# Edits to an antibody Fv modelled against a BolA family regulator

The starting design is an antibody Fv set against a bacterial BolA family transcriptional regulator. All structures here are modelled, so every effect on binding is a prediction, not a measurement.

Target sequence: MTTADIIIAKIKEQLPSAQIRATDLTGGGDHWQLVVRAAEFKGKGLIEQHQMIYRALGDMMRQEIHALSLDTKEA

Starting design: VH: QVQLVESGGGLVQPGRSLRLSCAASGFIFIISYMHWVRQVPGKGLEWVSGIKPFIGNTVYADFVKGRFTIARDNAKNSLFLQMNSLRAEDTALYYCAKESKSTTSGYLYMDVWGQGTTVTVSS VL: AIQMTQSPSSLSASVGDRVTITCRTSQTARRSLNWYQQKPGKAPKLLIYDASRLQSGVPSRFSGSGYGTDFTLTISSLQPEDFATYFCQQRYKGLLAFGQGTKVEIK

The predicted pose of the binder on its target:
């Protein structure tokens, strides 16, 4: 199970409708671009959308993920 | 429009403390990665510390060795660097820098820098 | 720890010259290497990101190339406003590092 698979699973656990593209920008597993489309973003502003992703990733944001680039939109 | 303004630099004796501040405006501070970078006049750039968005995790260059603490106050759009146990080699111009927002490009780079605040550590 | 070495450390050139600066990293950046320009008394300014992508508002005479550990910044025809110091920069495992800089001076 790759780091990308784990990231996607954690996001879908909190945002079941999410469609996610995860790209490892550095090749080291530590800097990710996530493109996330989710119905759960309905009525939520940009800050709240990003906060939902940070919460979903939890301890990964303290450990494996050193930098995260997010592109979030309602699905 | 996007602006970072550092303050709090000065002349201090070795072993003393100093707190740097950086006032941010013109961008969404809470979702931005923020950094302190220093430069000895006429020398290269040296990354000091970074802090992730929200109440995010902090990272430090090895030379910091627990002496400096980076912090953010998202309500005041402010970044801080608490510098304790200062040494002569900490003498530098200290920049506050913002990484680009996580946008369509996906790549992160320091797109906005302040003017810097000078710290001089001397007997 | 990330070690980044630029070559040369300084150079003298004339307006119109082609200038090439290299950056070598101890840890692979793949394509995630940035170039900054710094003029005296000013903060650094981004020129190139992701090895070869030109930042908005940067003249097309600037170009970047490379992958992995070896990178190049090129100025195809040096202009008076290009006399400055240039830095490469990488992120690795949450740490950031800068090259030592290359000073481009008028001949």
């Amino acid at each position: 199970m790759t780091t990308a698979d784990i990231i996607i699973a954690k996001i879908k656990e909190q945002l079941p409708s999410a469609q996610i593209r995860a790209t490892d920008l550095t090749g080291g597993g530590d800097h990710w671009q996530l493109v996330v489309r989710a119905a759960e973003f309905k009525g939520k502003g940009l800050i709240e959308q990003h906060q939902m992703i940070y919460r979903a990733l939890g301890d990964m944001m303290r450990q494996e993920i050193h930098a995260l680039s997010l592109d979030t939109k309602e699905a | 429009q996007v602006q970072l303004v550092e303050s709090g630099g000065g002349l201090v004796q070795p072993g003393r403390s100093l707190r740097l501040s950086c006032a941010a405006s013109g961008f969404i501070f809470i979702i931005s990665y923020m950094h302190w970078v220093r430069q000895v006049p006429g020398k290269g750039l040296e990354w000091v510390s970074g802090i992730k968005p929200f109440i995010g995790n902090t990272v430090y260059a090895d030379f910091v060795k627990g002496r400096f603490t980076i912090a953010r106050d998202n309500a005041k759009n402010s970044l801080f660097l608490q510098m304790n146990s200062l040494r002569a080699e900490d003498t530098a111009l200290y920049y506050c820098a913002k990484e680009s927002k996580s946008t369509t490009s996906g790549y992160l780079y320091m797109d906005v820098w302040g003017q810097g605040t000078t710290v001089t550590v001397s007997s | 720890a990330i070690q980044m070495t630029q070559s040369p450390s300084s150079l003298s050139a004339s307006v119109g010259d082609r200038v090439t600066i290299t950056c070598r990293t101890s840890q692979t950046a793949r394509r995630s290497l940035n170039w900054y320009q710094q003029k005296p008394g000013k903060a650094p300014k981004l020129l190139i990101y992701d090895a070869s992508r030109l930042q908005s508002g940067v003249p097309s005479r600037f170009s970047g190339s490379g992958y992995g550990t070896d990178f190049t910044l090129t100025i195809s025809s040096l202009q008076p406003e290009d006399f400055a110091t240039y830095f490469c920069q990488q992120r690795y495992k949450g740490l950031l590092a800068f090259g030592q800089g290359t000073k481009v001076e008028i001949k």

Numbering is sequential along each chain. Binder residues are marked VH or VL, and all others belong to the target.

VH I28, I30, I31, P53 and F54 lie against a target helix bearing I47, H50, Q51 and Y54. VH Y33, K52 and N57 meet the stretch from M61 to L68. CDR-H3 reaches S69, L25 and H31, while VL mainly meets the loop from T26 to H31. Each variant is compared with the baseline, the best design up to that point.

## VH I31L

VH I31, in CDR-H1, rests against I47 and H50. One would expect the I31L variant to bind more tightly than the starting design. Leucine keeps both contacts and adds L46, perhaps because branching farther from the backbone suits this helical surface. The edit enters the baseline.

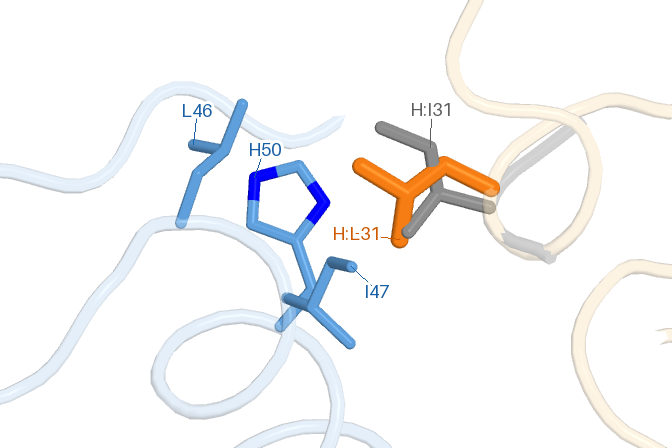
VH I31L beside L46, I47 and H50, with the old side chain gray, the new one orange and target residues blue. Dashes in these pictures mark polar contacts in a single prediction; the description keeps to bonds found in a majority of the models.

## VH L31V and VH K52H

VH L31 touches L46, I47 and H50. VH K52, in CDR-H2, hydrogen-bonds to the M61 and I65 backbones and lies against H66. Together, L31V and K52H are predicted to weaken binding greatly. The model cannot place this variant reliably. Both side chains lose reach, but their effects cannot be separated.

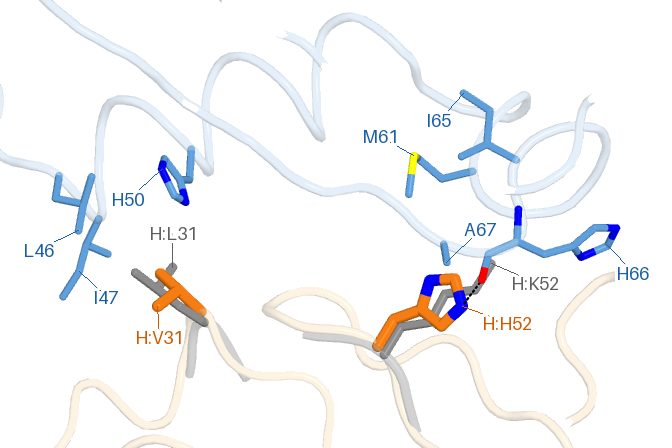
VH L31V and K52H with target L46, I47, H50, M61, I65 and H66.

## VH S105M

VH S105, in CDR-H3, only grazes L25 and Q33. Introduce S105M and the prediction is a steep decline in binding. Methionine merely brushes Q33, while VH K101 loses S69 and VH Y107 loses L25. The longer side chain probably displaces the loop.

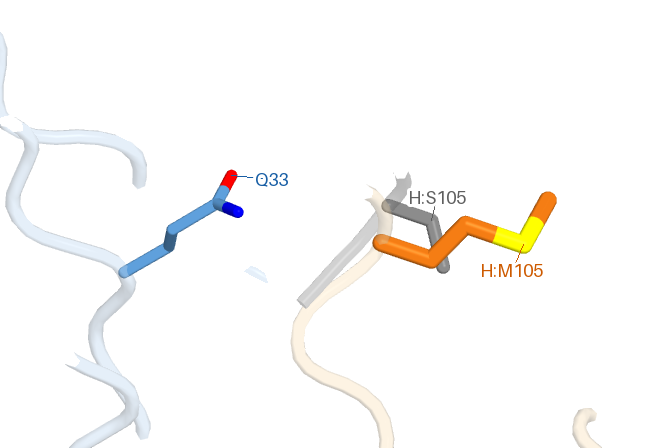
VH S105M with target Q33.

## VH I30K

VH I30, in CDR-H1, sits against I47. With I30K, predicted affinity is greatly diminished. Lysine still touches I47, and VL K93 gains a hydrogen bond to the G28 backbone. The contacts do not explain the loss, though a charge beside hydrophobic I47 may be costly.

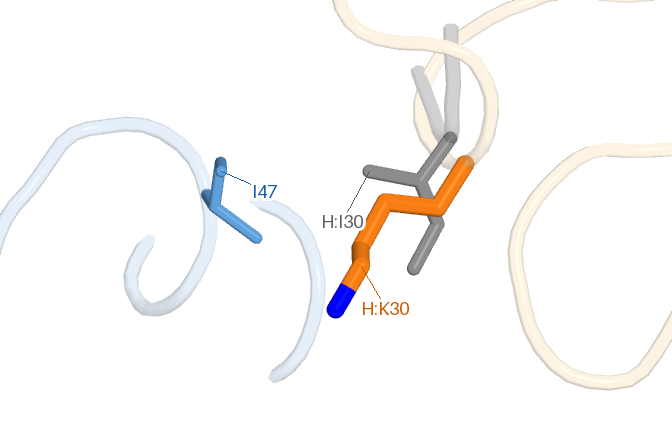
VH I30K with target I47.

## VH L31D

VH L31 covers L46, I47 and H50. One would expect the L31D variant to bind far more weakly than the baseline. No dependable pose emerges. A short, charged side chain is probably a poor partner for this largely nonpolar patch.

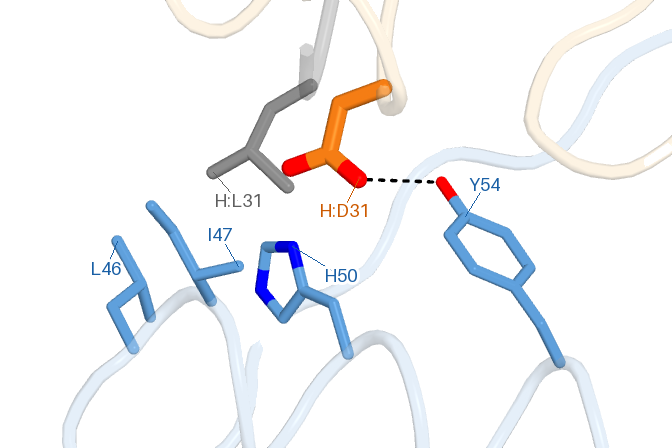
VH L31D with target L46, I47, H50 and Y54.

## VH G106H

VH G106 hydrogen-bonds through its backbone to S69, on a target strand. In CDR-H3, G106H sharply weakens predicted binding. Histidine only skims S69, and the contacts of VH K101 with S69 and VH Y107 with L25 disappear. The backbone's close approach may leave no room for a side chain.

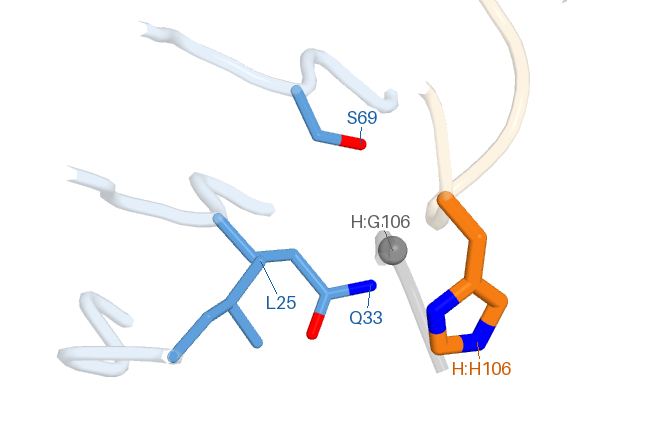
VH G106H with target L25, Q33 and S69.

## VH Y33L and VL K93E

VH Y33, in CDR-H1, touches A67 and hydrogen-bonds to Y54 and the L68 backbone. VL K93, in CDR-L3, makes backbone hydrogen bonds to D30 and H66. Introduce Y33L with K93E and modelled binding falls steeply. Leucine keeps only A67, and glutamate only the D30 bond. Losing the tyrosine hydroxyl and placing an acid near D30 could each contribute.

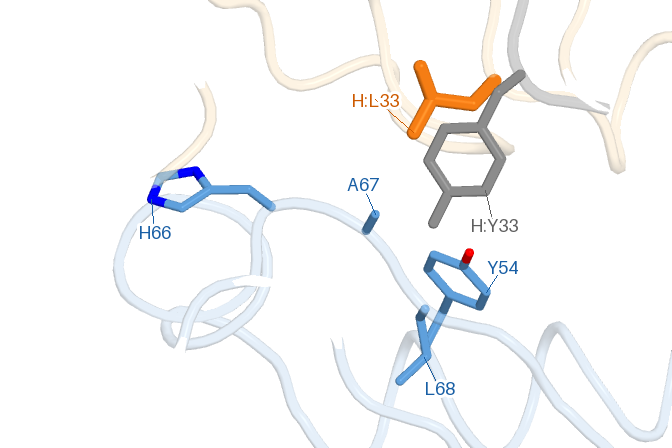
VH Y33L with target Y54, H66, A67 and L68.

## VH P53W

VH P53, in CDR-H2, rests on Y54. With P53W, predicted affinity drops far below the baseline. The complex has no reliable arrangement. Tryptophan may crowd Y54, and removing proline may loosen the loop.

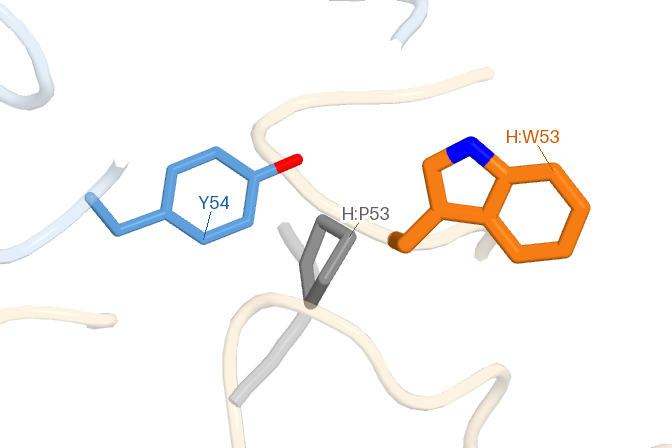
VH P53W with target Y54.

## VH K52Q and VH Y107L

VH K52 bonds to the M61 and I65 backbones and touches H66. VH Y107, in CDR-H3, lies against L25 and bonds to its backbone. One would expect the K52Q/Y107L variant to bind more tightly than the baseline. Glutamine hydrogen-bonds to the M61 and H66 backbones, leucine keeps the packing on L25, and VL K93 gains a bond to the G28 backbone. A neutral amide, both donor and acceptor, may suit exposed backbone, but neither edit can be credited alone. Both are carried forward.

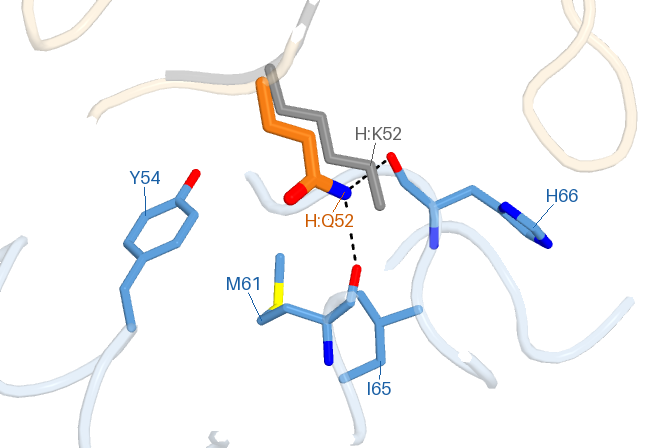
VH K52Q with target Y54, M61, I65 and H66.

## VH L31I

VH L31 contacts L46, I47 and H50. The reversion L31I weakens predicted binding. Isoleucine now touches the same residues, L46 included, and VL G94 gains a backbone bond to D30. Leucine's advantage therefore seems to lie in its shape, beyond simply reaching L46.

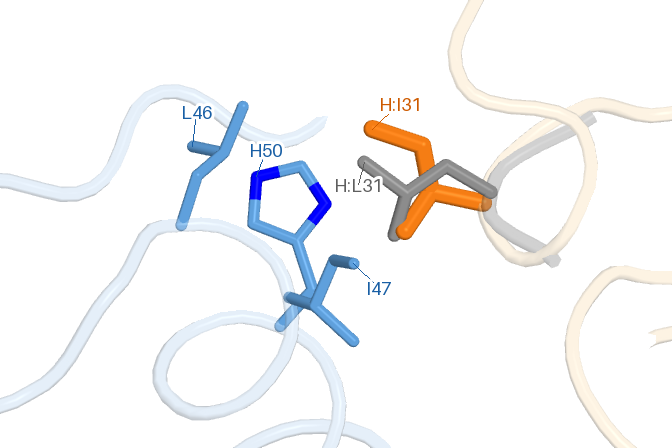
VH L31I with target L46, I47 and H50.

## VL K93L

VL K93 bonds to the G28 backbone, lies against D30 and bonds to D30 through its own backbone. Introduce K93L and essentially no shift in binding is predicted. Leucine retains the D30 contacts and trades the G28 bond for packing on H66, so the positive charge appears dispensable. The baseline keeps lysine.

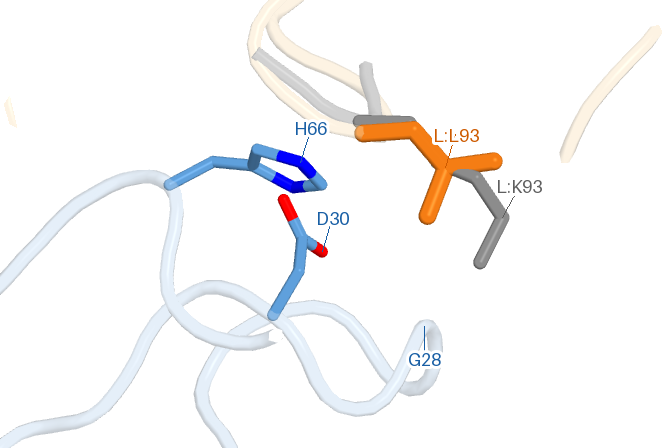
VL K93L with target G28, D30 and H66.

## VH G106D

VH G106 makes its backbone bond to S69. With G106D, predicted affinity is diminished. Aspartate has no consistent target contact, and the bonds from VH K101 to the L70 backbone and VL K93 to the G28 backbone are lost. As with histidine, a side chain seems to prevent close approach.

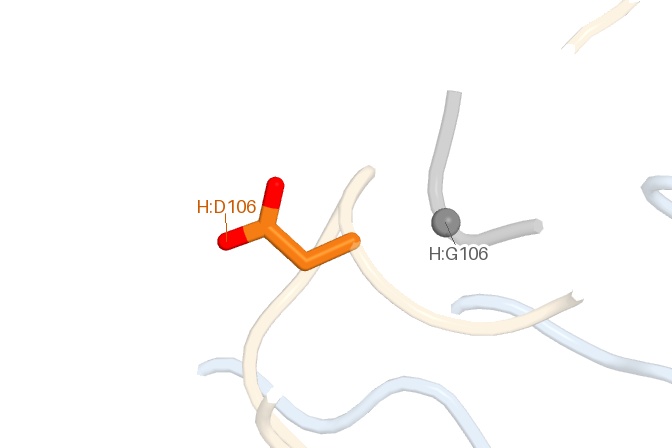
VH G106D, with the old binder laid onto the new pose and no target residue near enough to draw.

## VH L108V

VH L108, in CDR-H3, only brushes A67 and S69 in this baseline. One would expect the L108V variant to bind much more weakly. Valine touches H31, VL S32 bonds to the L25 backbone and VL G94 bonds to D30. However, VH K101 loses S69 and VL K93 loses G28. The contacts do not account for so large a drop; leucine may support the loop's shape.

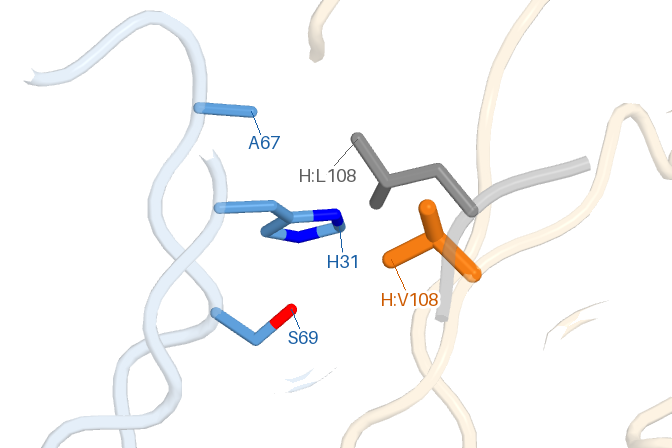
VH L108V with target H31, A67 and S69.

## VH N57Q

VH N57, in CDR-H2, lies against R62. Lengthening it through N57Q weakens predicted binding. Glutamine keeps R62 and adds a hydrogen bond to H66, while VH Q52 gains one to the I65 backbone. The contacts leave this result unexplained, and extra hydrogen bonds need not mean a better design.

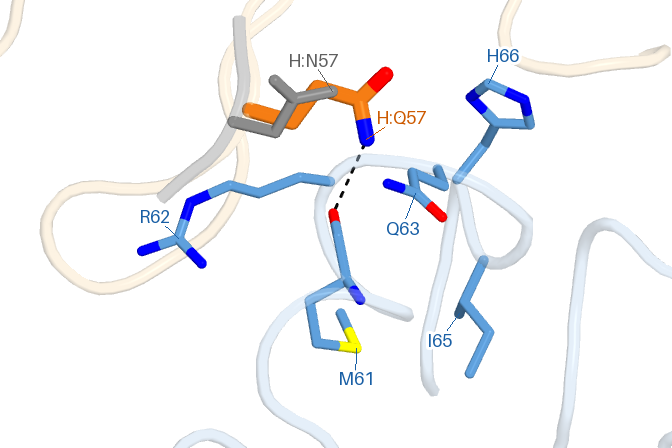
VH N57Q with target M61, R62, Q63, I65 and H66.

## VL R30S and VL R91H

VL R30, in CDR-L1, bonds to the D24 backbone and touches T26. VL R91, in CDR-L3, rests on H31. Introduce R30S with R91H and a large decline in binding is predicted. Serine only grazes L25 and T26, and histidine T26 and H31. VH K101 loses S69 and L70, although VL G94 gains a bond to D30. Reach or positive charge near this acidic region may matter, at either position or both.

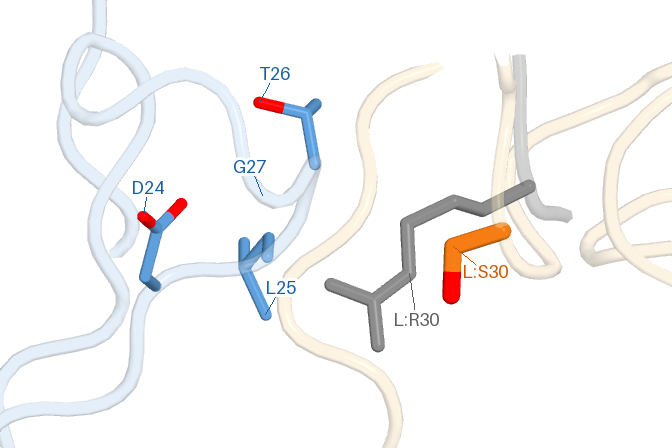
VL R30S with target D24, L25, T26 and G27.

## VH P53L

VH P53 sits against Y54. With P53L, predicted affinity is greatly diminished. Leucine makes no lasting target contact, and VH Q52 and I55 meet Y54 instead. VH Y33 loses its bond to Y54, and VH Q52 its bonds to M61 and H66. Taken with P53W, this suggests that the compact, rigid proline organizes its neighbors.

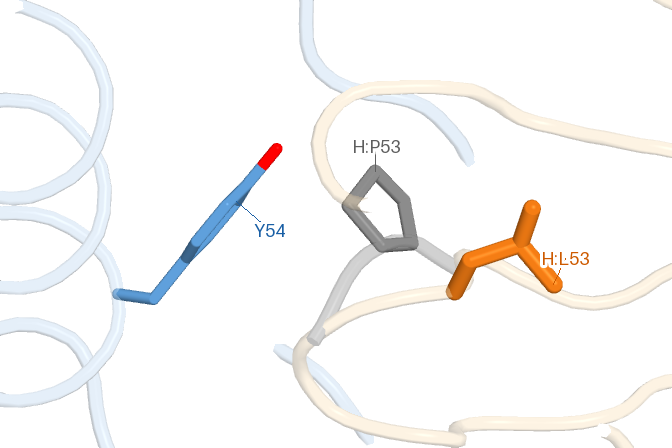
VH P53L with target Y54.

## VH K101Y

VH K101, in CDR-H3, touches S69 and bonds to the L70 backbone. One would expect the K101Y variant to bind more tightly than the baseline. Tyrosine preserves both interactions. VH T103 now packs against D71 and makes a backbone bond to Q33, and VH G106 adds one to H31. The stiffer ring may seat the loop better along the target strands. The edit joins the baseline.

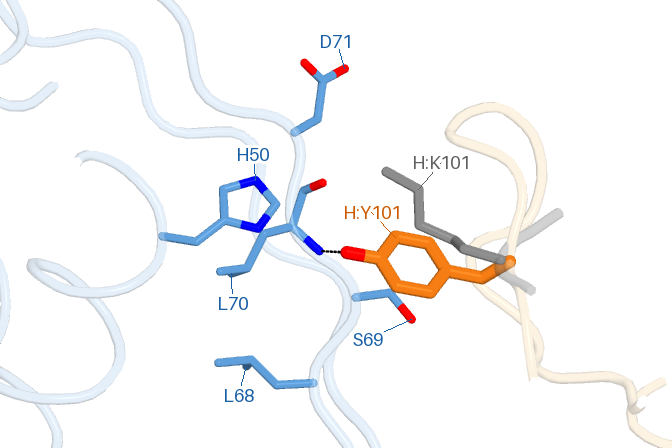
VH K101Y with target H50, L68, S69, L70 and D71.

## VH Y33K and VL G94Y

VH Y33 touches A67 and bonds to Y54 and the L68 backbone. VL G94, in CDR-L3, just grazes D30 and H66. Together, Y33K and G94Y greatly weaken predicted binding. Lysine bonds only to the H66 backbone, while the new tyrosine touches H66 and bonds to it through its backbone. VH L108 gains A67 and VL R30 gains G27, but VH G106 loses H31 and S69, and VH L107 loses L25. Either edit could have shifted CDR-H3.

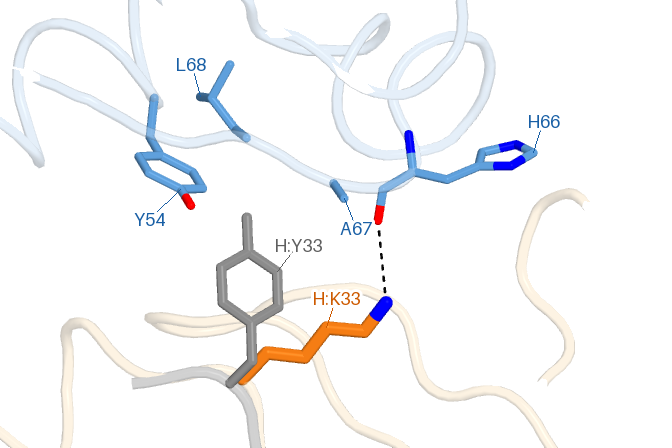
VH Y33K with target Y54, H66, A67 and L68.

## The best design and what the predictions favor

The best design carries VH I31L, K52Q, Y107L and K101Y, with VL unchanged. It is predicted to bind far better than the starting design, and its interface is modelled with confidence.

Final design: VH: QVQLVESGGGLVQPGRSLRLSCAASGFIFILSYMHWVRQVPGKGLEWVSGIQPFIGNTVYADFVKGRFTIARDNAKNSLFLQMNSLRAEDTALYYCAKESYSTTSGLLYMDVWGQGTTVTVSS VL: AIQMTQSPSSLSASVGDRVTITCRTSQTARRSLNWYQQKPGKAPKLLIYDASRLQSGVPSRFSGSGYGTDFTLTISSLQPEDFATYFCQQRYKGLLAFGQGTKVEIK

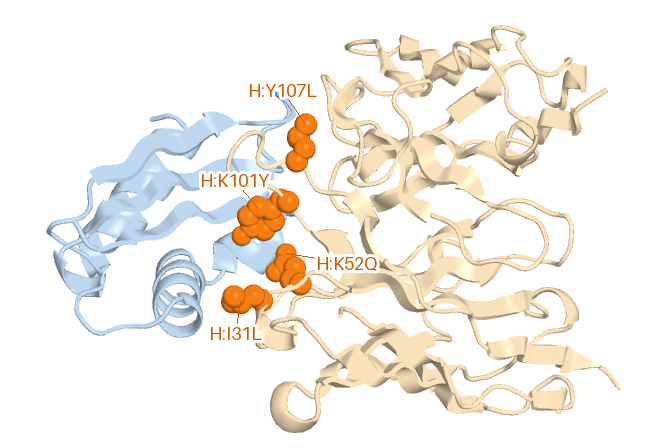
The whole final complex, with the target pale blue, the binder pale orange and side chains that differ from the start as orange spheres.

Against the target helix from L46 to Y54, the predictions favor a nonpolar surface formed by VH I28, I30, L31, P53 and F54. Leucine is preferred at VH 31 and proline at VH 53. Toward M61 through L68, they favor VH N57, an amide at VH 52 (introduced only together with Y107L) and the hydrogen-bonding ring of VH Y33, although that tyrosine was replaced only in paired edits.

Along the target strands and nearby loop, they favor tyrosine at VH 101, small residues at VH 105 and 106, and leucine at VH 108, with leucine sufficient at VH 107. The arginines at VL 30 and 91 are best retained, on evidence from the pair alone, while VL 93 accepts lysine or leucine. The changes to avoid are charge at VH 30 or 31, a bulkier residue at VH 53, and added bulk at VH 105 or 106, where CDR-H3 approaches the target.